# Exploring a minibinder against the Salinibacter very short patch repair endonuclease

The target was this very short patch repair endonuclease from Salinibacter: MSKETESQDHLSPEERSELMSRINSTETEPEQLTRSLLHREGYRFRKNVSDLPGTPDVVLPKYDTVIFVHGCYWHRHDCRKGQSVPTKNREFWLEKFERNVERDNENEKALRELGWQVLTVWECELNDDPVKALDRVMKKLDVQVNDT

The starting design was this minibinder of 94 residues: SRKEEEERRQKRLLRILLFVLAYRFRKNNPGDEEAIREVDEFIFELMDAIDNSKDWKEAVGKIAAEGASVDYENERARRMIRYIARRVERFLAQ

A model of the two together, with the target as the first chain:
């Protein structure tokens, strides 16, 4: 059974093709939802720009903003899933998680030093209350508008 | 003004809600093209009312009530449209 992700169901074939060319087809469901809403609402962005620290999931140059859409388990969000620990090889995984958090912090700092606003959207936020989470993102983008 | 800013916020929140409901319905019901079309058309009518009606709350409310009264042949579409209508009614009552 294929798990297909569609960005916009009212798009013309040409519009859908262009949207898909800008969105990586291997992206997670939270990433797809976030990008699809931003596209529907008229925000211009690029995805997965590898020359930026941490390869942010969404890069919006017009808004001087990057967005990370983080899985809670891997990135250690302060929620139930993000604080769970494997029962097997616990010390190995705790060390790996600690390095992930350190890397996330280093990437965020580097991005801010480069002049970017850094936003994080957590998996659980999109699962529990996607309207609140996405509204917060859009409000922060609207404050950062520039003319470049 | 403060009232205009609040109205803009309400429209934004309702648009996000409708988008998420449509998106997840499609994801959860792959292959039921009839149900997806019926739900998407209903969502589109609500979105159009938000964007283009002078009294958008009244227009959205009428569309929601009409959708809830229609006996759609596809059961998934009927259930979802009634659910969306209830969510819209609760949103407008705030």

Let's begin with the site, which lay across two helical stretches of the target. Its middle was hydrophobic, formed by Leu33, Leu37, Pro130, Val131, Leu134 and Met138. Around that patch ran a polar rim that included Glu29, Gln32, Ser36, Arg40, Glu41, Asp135 and Lys139.

The binder laid its first helix along this surface. Its Ile16, Phe19 and Val20 faced the hydrophobic patch, while its Arg12 and Arg15 formed salt bridges with the target's Asp135 and Glu41, respectively.

Nothing here was measured at the bench: every structure and every effect on binding was a model's prediction. Each variant was built from the best design up to that point, which I'll call the working design, and was compared with it.

## Tyr83Phe

For predicted binding to the target, Tyr83Phe was essentially inconsequential. Position 83 sat in the binder's fourth helix, and neither tyrosine nor phenylalanine made lasting contact with the target from there. Removing the hydroxyl group therefore took nothing directly from the interface, and the starting sequence remained the working design.

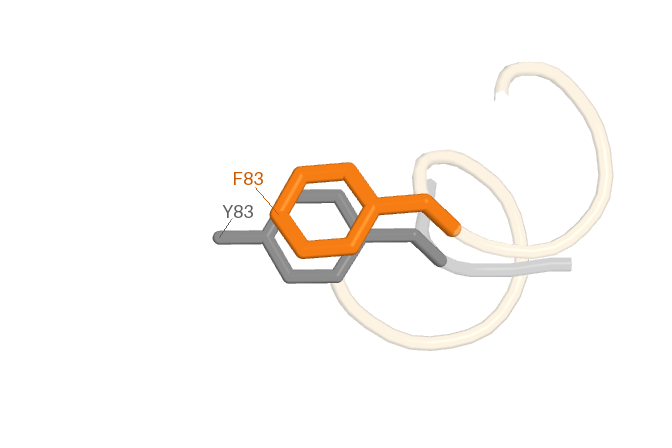
Tyr83Phe is shown with the old side chain in gray and the new one in orange; target residues, blue in these close-ups, were too distant to draw here. Each close-up shows one of several predicted models, with close polar atoms joined by dashes; the discussion ignores those that don't recur across predictions.

## Tyr23Phe and Tyr83Phe

The binder was changed by Tyr23Phe together with Tyr83Phe, and what followed was an enhancement of predicted binding. In the first helix, Tyr23 had rested against the target's Gln32 and Leu33. Phe23 kept those neighbors and also lay against the target's Glu29, while binder position 83 stayed out of the interface.

Since Tyr83Phe alone had made no real difference, Tyr23Phe was the likely source of the gain. A ring without a hydroxyl is easier to take out of water, which may have let it settle more closely against the target. Both mutations were carried forward.

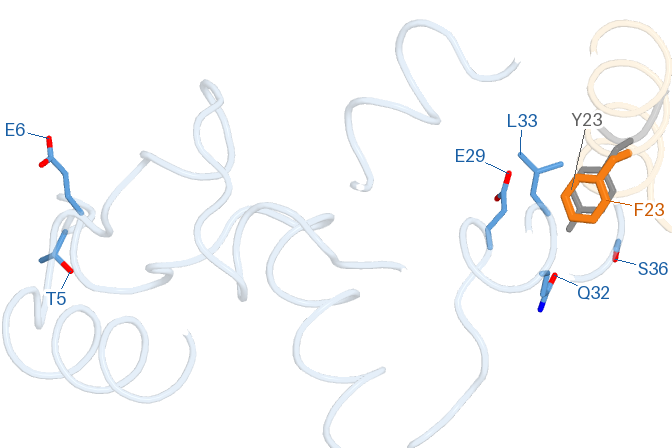
The binder's Tyr23Phe is shown with target residues including Glu29, Gln32, Leu33 and Ser36.

## Ile16Val

When Ile16Val was introduced, the complex was predicted to be weaker. Consider where this isoleucine sat: it reached from the first helix in among the target's Leu37, Val131, Leu134, Asp135 and Met138. Valine, one carbon smaller, no longer touched Asp135 or Met138, and probably left the hydrophobic patch underfilled.

Elsewhere, the binder's Arg9 and Arg12 gained salt bridges to the target's Asp135 and Asp142, although Arg9 also came near the like charge of the target's Lys139. The working design kept Ile16.

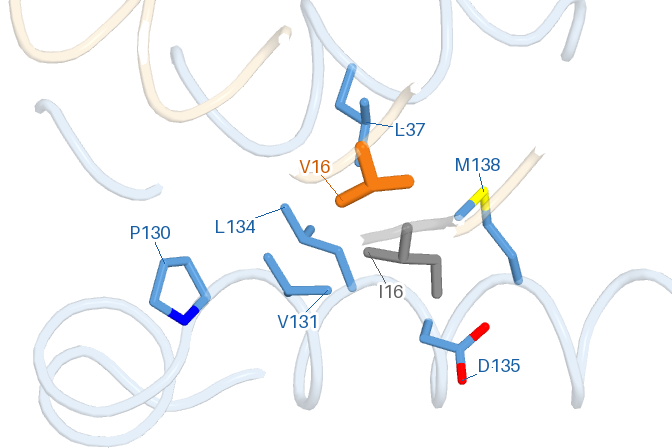
The binder's Ile16Val is shown among the target's Leu37, Pro130, Val131, Leu134, Asp135 and Met138.

## Phe19His

Taken alone, the Phe19His variant was expected to bind more tightly than the working design. The binder's Phe19 had leaned on the target's Leu33, Ser36, Leu37 and Arg40. Histidine gave up Leu33 but kept the rest, and it added hydrogen bonds to Ser36, Arg40 and the backbone of Leu37.

This was where the hydrophobic patch met the polar rim. A compact ring that can both pack and form hydrogen bonds plausibly suited that border better than a purely nonpolar one. His19 joined the working design.

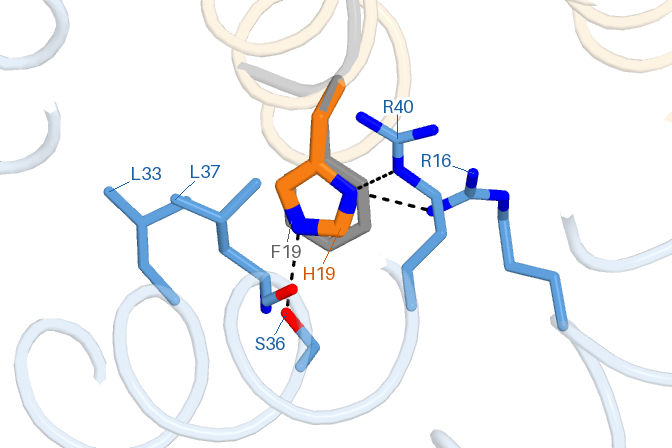
Phe19His is shown with the old binder laid onto the new pose, beside the target's Arg16, Leu33, Ser36, Leu37 and Arg40.

## Met47Leu

In the Met47Leu variant, predicted recognition of the target was poorer than in the working design. Met47, in the binder's second helix, lay against the target's Arg40, and leucine did the same, so the contacts did not explain the loss. Perhaps the flexible, unbranched methionine fitted along the arginine more comfortably. Met47 stayed.

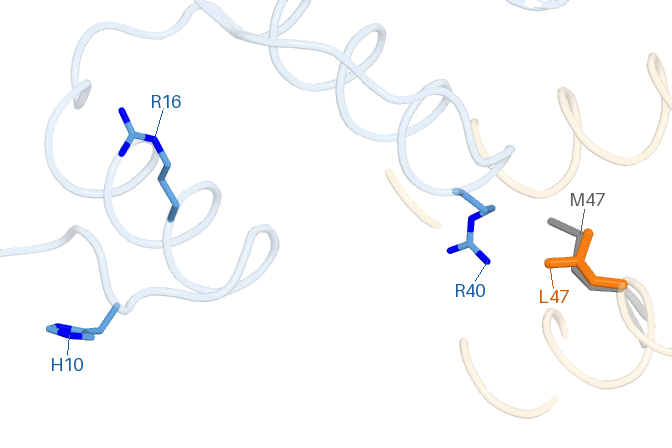
The binder's Met47Leu is shown with the target's His10, Arg16 and Arg40.

## Arg86Glu

For computed binding, Arg86Glu was beneficial. Neither residue at this fourth-helix position held any persistent contact with the target. The interface did adjust, however: the binder's Arg15 now nestled against its salt-bridge partner, the target's Glu41, while the binder's His19 lost its hydrogen bond to the target's Arg40.

Those shifts offered no clear explanation. Reversing a charge might have altered the binder's overall electrostatics or the stability of its fold, but that is conjecture. Glu86 was carried forward.

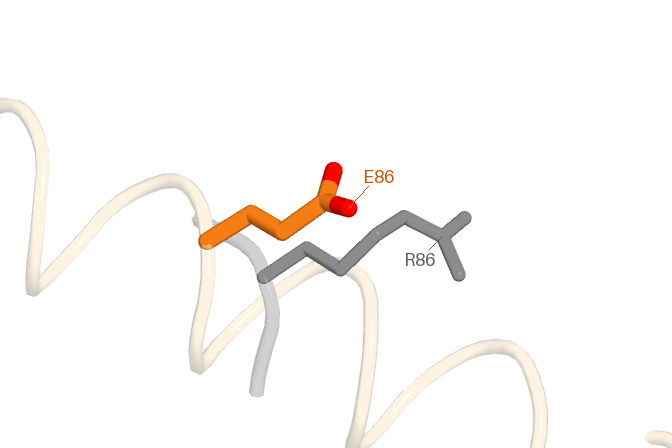
The binder's Arg86Glu is shown with no target residue near enough to draw.

## Arg15Met and Ile16Val

The binder was changed by Arg15Met and Ile16Val, and the predicted result was a severe impairment of binding. Before, Arg15 had paired with the target's Glu41, and Ile16 had occupied the hydrophobic patch. Afterward, the binder could not be placed reliably on the target, so there were no new contacts to interpret.

Methionine cannot form a salt bridge, and valine had already been unfavorable by itself. Weakening neighboring anchors together may have compounded the damage. Neither mutation was kept.

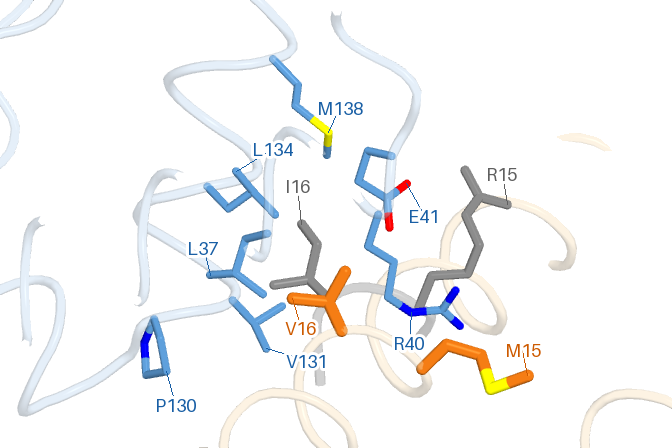
The binder's Arg15Met and Ile16Val are shown with target residues including Leu37, Arg40, Glu41, Val131, Leu134 and Met138.

## Arg15Tyr and Phe23Thr

When Arg15Tyr and Phe23Thr were introduced, the modelled complex was far weaker, and the binder's position on the target was again uncertain. Tyrosine removed the positive charge that had faced the target's Glu41. Two turns along the helix, a small threonine replaced the ring that had covered the target's Glu29, Gln32 and Leu33.

Either change could have mattered, and this variant could not separate them. The working design stood as it was.

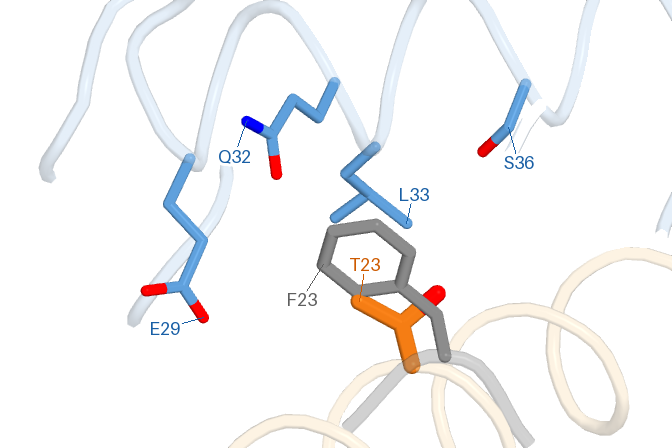
Phe23Thr is shown with the variant laid onto the earlier design's pose, beside the target's Glu29, Gln32, Leu33 and Ser36.

## Arg15Asn

On its own, Arg15Asn was expected to make the binder hold the target less tightly. Arginine had offered the target's Glu41 both an opposite charge and a long side chain to lie against. The short, neutral asparagine only grazed the target's Arg40 and Glu41.

Here we had binder position 15 in isolation, and the result suggested that its charge, its reach or both were contributing. Arg15 was retained.

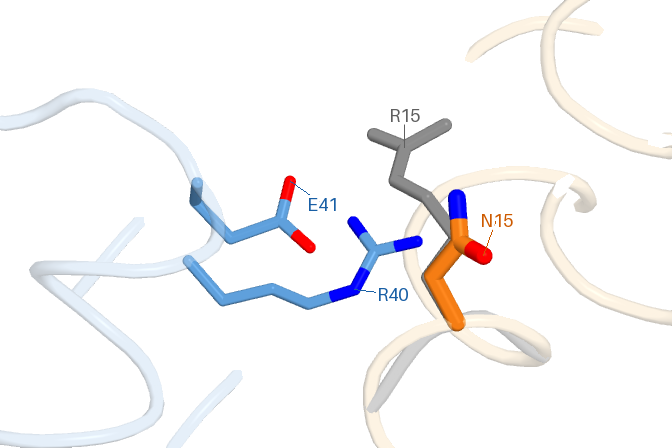
The binder's Arg15Asn is shown beside the target's Arg40 and Glu41.

## Arg15Gln and Arg26Gln

In the variant carrying Arg15Gln and Arg26Gln, computed recognition of the target was far poorer than in the working design. Gln15 lost the pairing with the target's Glu41 and instead touched and hydrogen-bonded to the target's His10. Farther along the first helix, Arg26 had lacked a regular target partner, whereas Gln26 met the target's Met20.

The binder's Arg12 also left the target's Lys139 and gained a salt bridge to its Asp142, while the binder's Arg9 paired with the target's Asp135 and approached the positive Lys139. The new contacts apparently did not make up for what was lost, though the blame could not be assigned to one mutation. Both were dropped.

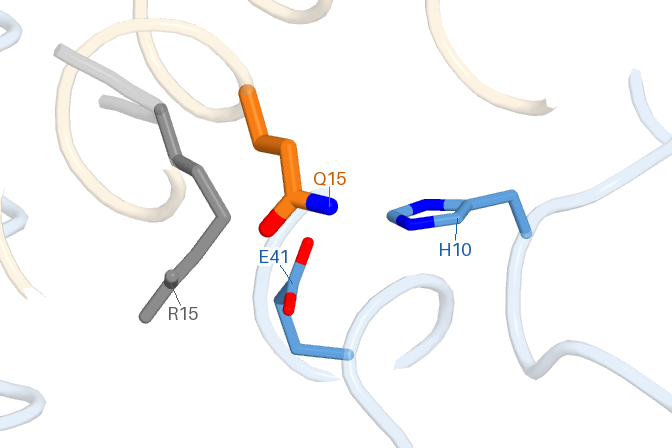
The binder's Arg15Gln is shown with the target's His10 and Glu41.

## Met47Asp

For predicted binding, Met47Asp was very harmful. That may surprise you, because aspartate formed a salt bridge with the target's Arg40, where methionine had simply packed. But that packing disappeared, as did the close fit of the binder's Arg15 against the target's Glu41.

A charged group pays a price for shedding water, and this salt bridge may not have repaid it. Together with the leucine result, this pointed to a preference for a long, flexible, nonpolar side chain. The working design kept Met47.

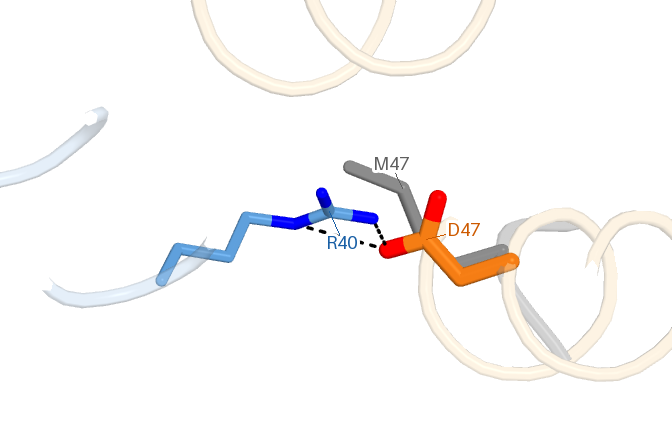
The binder's Met47Asp is shown next to the target's Arg40.

## His19Tyr

The binder was changed by His19Tyr, and what followed was a large impairment of modelled binding. Like histidine, tyrosine hydrogen-bonded to the target's Ser36 and touched its Ser36 and Leu37. It also reached the target's Leu33 and Arg40, but lost the hydrogen bond to the Leu37 backbone.

The effects spread along the helix. The binder's Arg12 gave up the target's Asp135 and Lys139 and hydrogen-bonded to its Tyr43. The binder's Arg9 took over Asp135, close to the like-charged Lys139, and its Arg15 lay less snugly on the target's Glu41. The larger ring may have been hard to accommodate without unsettling these neighbors. His19 stayed.

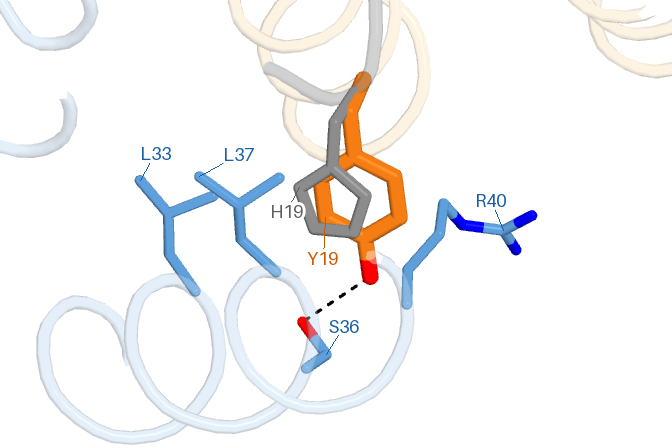
The binder's His19Tyr is shown with the target's Leu33, Ser36, Leu37 and Arg40.

## Ile16Phe

When Ile16Phe was introduced, the complex was predicted to be much weaker. Phenylalanine touched everything isoleucine had, plus the target's Glu41, but the binder shifted on the target. Its Arg12 came away from the target's Met138 and Lys139 and gained a salt bridge with Asp142. Its Arg15 lost packing against the target's Glu41, and its Arg9 drew near the target's Lys139.

Recall that the smaller valine had also fared poorly. The patch seemed to call for a particular size and shape, which isoleucine matched best among those tried. Ile16 was retained.

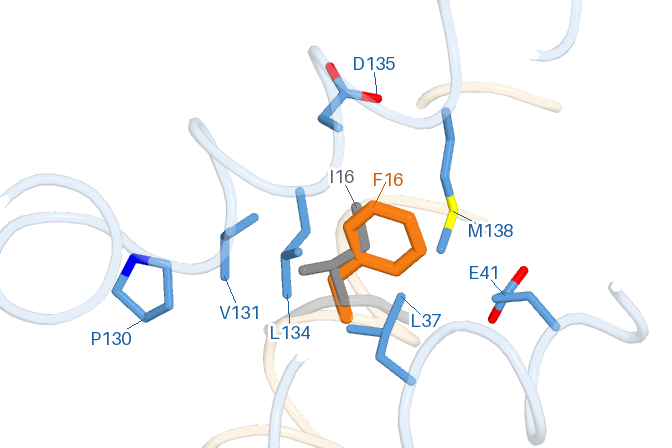
The binder's Ile16Phe is shown among target residues including Leu37, Glu41, Val131, Leu134, Asp135 and Met138.

## Lys27Glu

Taken alone, the Lys27Glu variant was expected to bind less tightly than the working design. By this stage Lys27, near the end of the first helix, was donating a hydrogen bond to the target's Gln32. Glutamate merely brushed the target's Gln32 and Glu29.

Losing that bond, and bringing a negative charge near Glu29, could each have counted against it. The lysine stayed.

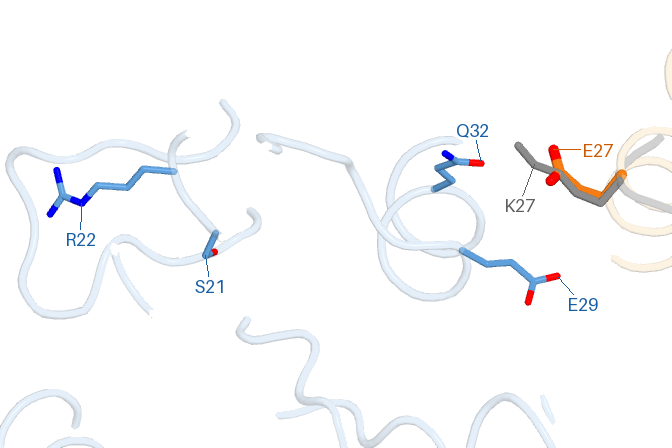
The binder's Lys27Glu is shown with the target's Ser21, Arg22, Glu29 and Gln32.

## Val70Lys

In the Val70Lys variant, predicted recognition of the target was improved over the working design. Position 70 lay in a binder loop, and neither side chain engaged the target consistently, so the contacts left the gain unexplained. Lysine generally suits a water-exposed loop better than valine, which might have helped indirectly. Lys70 was carried forward.

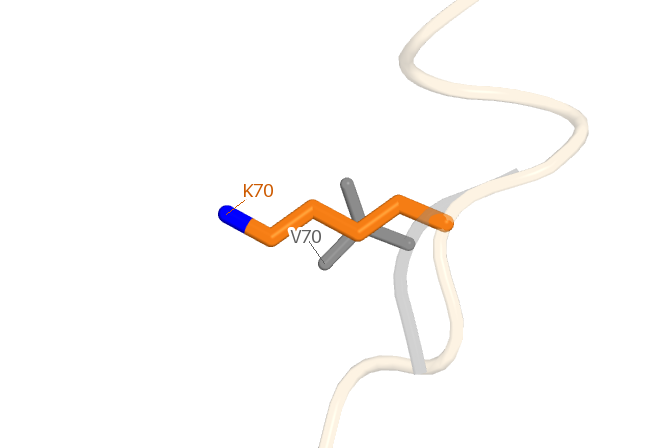
The binder's Val70Lys is shown with no target residue within drawing distance.

## The resulting design and what the target wanted

The best design overall had this sequence: SRKEEEERRQKRLLRILLHVLAFRFRKNNPGDEEAIREVDEFIFELMDAIDNSKDWKEAVGKIAAEGASKDYENERARRMIRFIAERVERFLAQ

It carried Phe19His, Tyr23Phe, Val70Lys, Tyr83Phe and Arg86Glu, and it was predicted to bind far better than the starting design, with a confidently modelled interface.

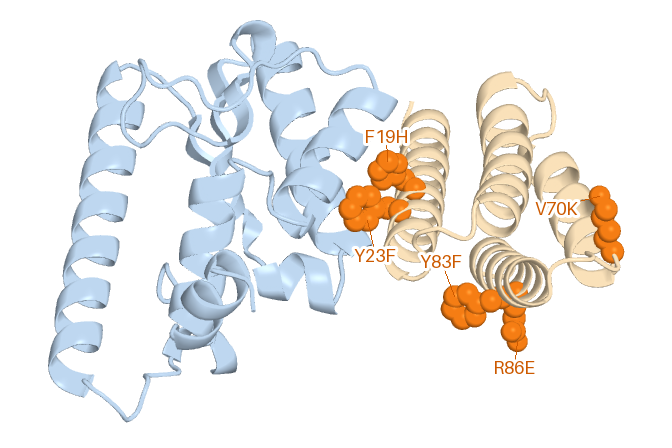
The whole final complex is shown with the target in pale blue, the binder in pale orange and the side chains that differ from the start as orange spheres.

So what should you take away? The predictions favored an interface carried by the binder's first helix, with a closely fitted hydrophobic center. That meant isoleucine at position 16, accompanied by Leu13, Leu17 and Val20, which were never varied. At binder position 19 they favored histidine, hydrogen-bonded to the target's Ser36 and Leu37 backbone, and at 23 a phenylalanine over the target's Glu29, Gln32 and Leu33.

Around the rim, they favored long binder side chains: Arg15 facing the target's Glu41, Lys27 reaching its Gln32, and Met47 lying along its Arg40. The binder's Arg12 and Arg24 held the target's Asp135 and Leu126 backbone, though no substitution tested them. Away from the interface, the binder's Glu86 and Lys70 were favored for reasons that remained unclear.

The things to avoid in the binder, by these predictions, were shrinking or enlarging residue 16, putting a larger ring at 19, removing the positive charge at 15 or reversing it at 27, and trading the methionine at 47 for leucine or aspartate, even when the trade brought a new salt bridge.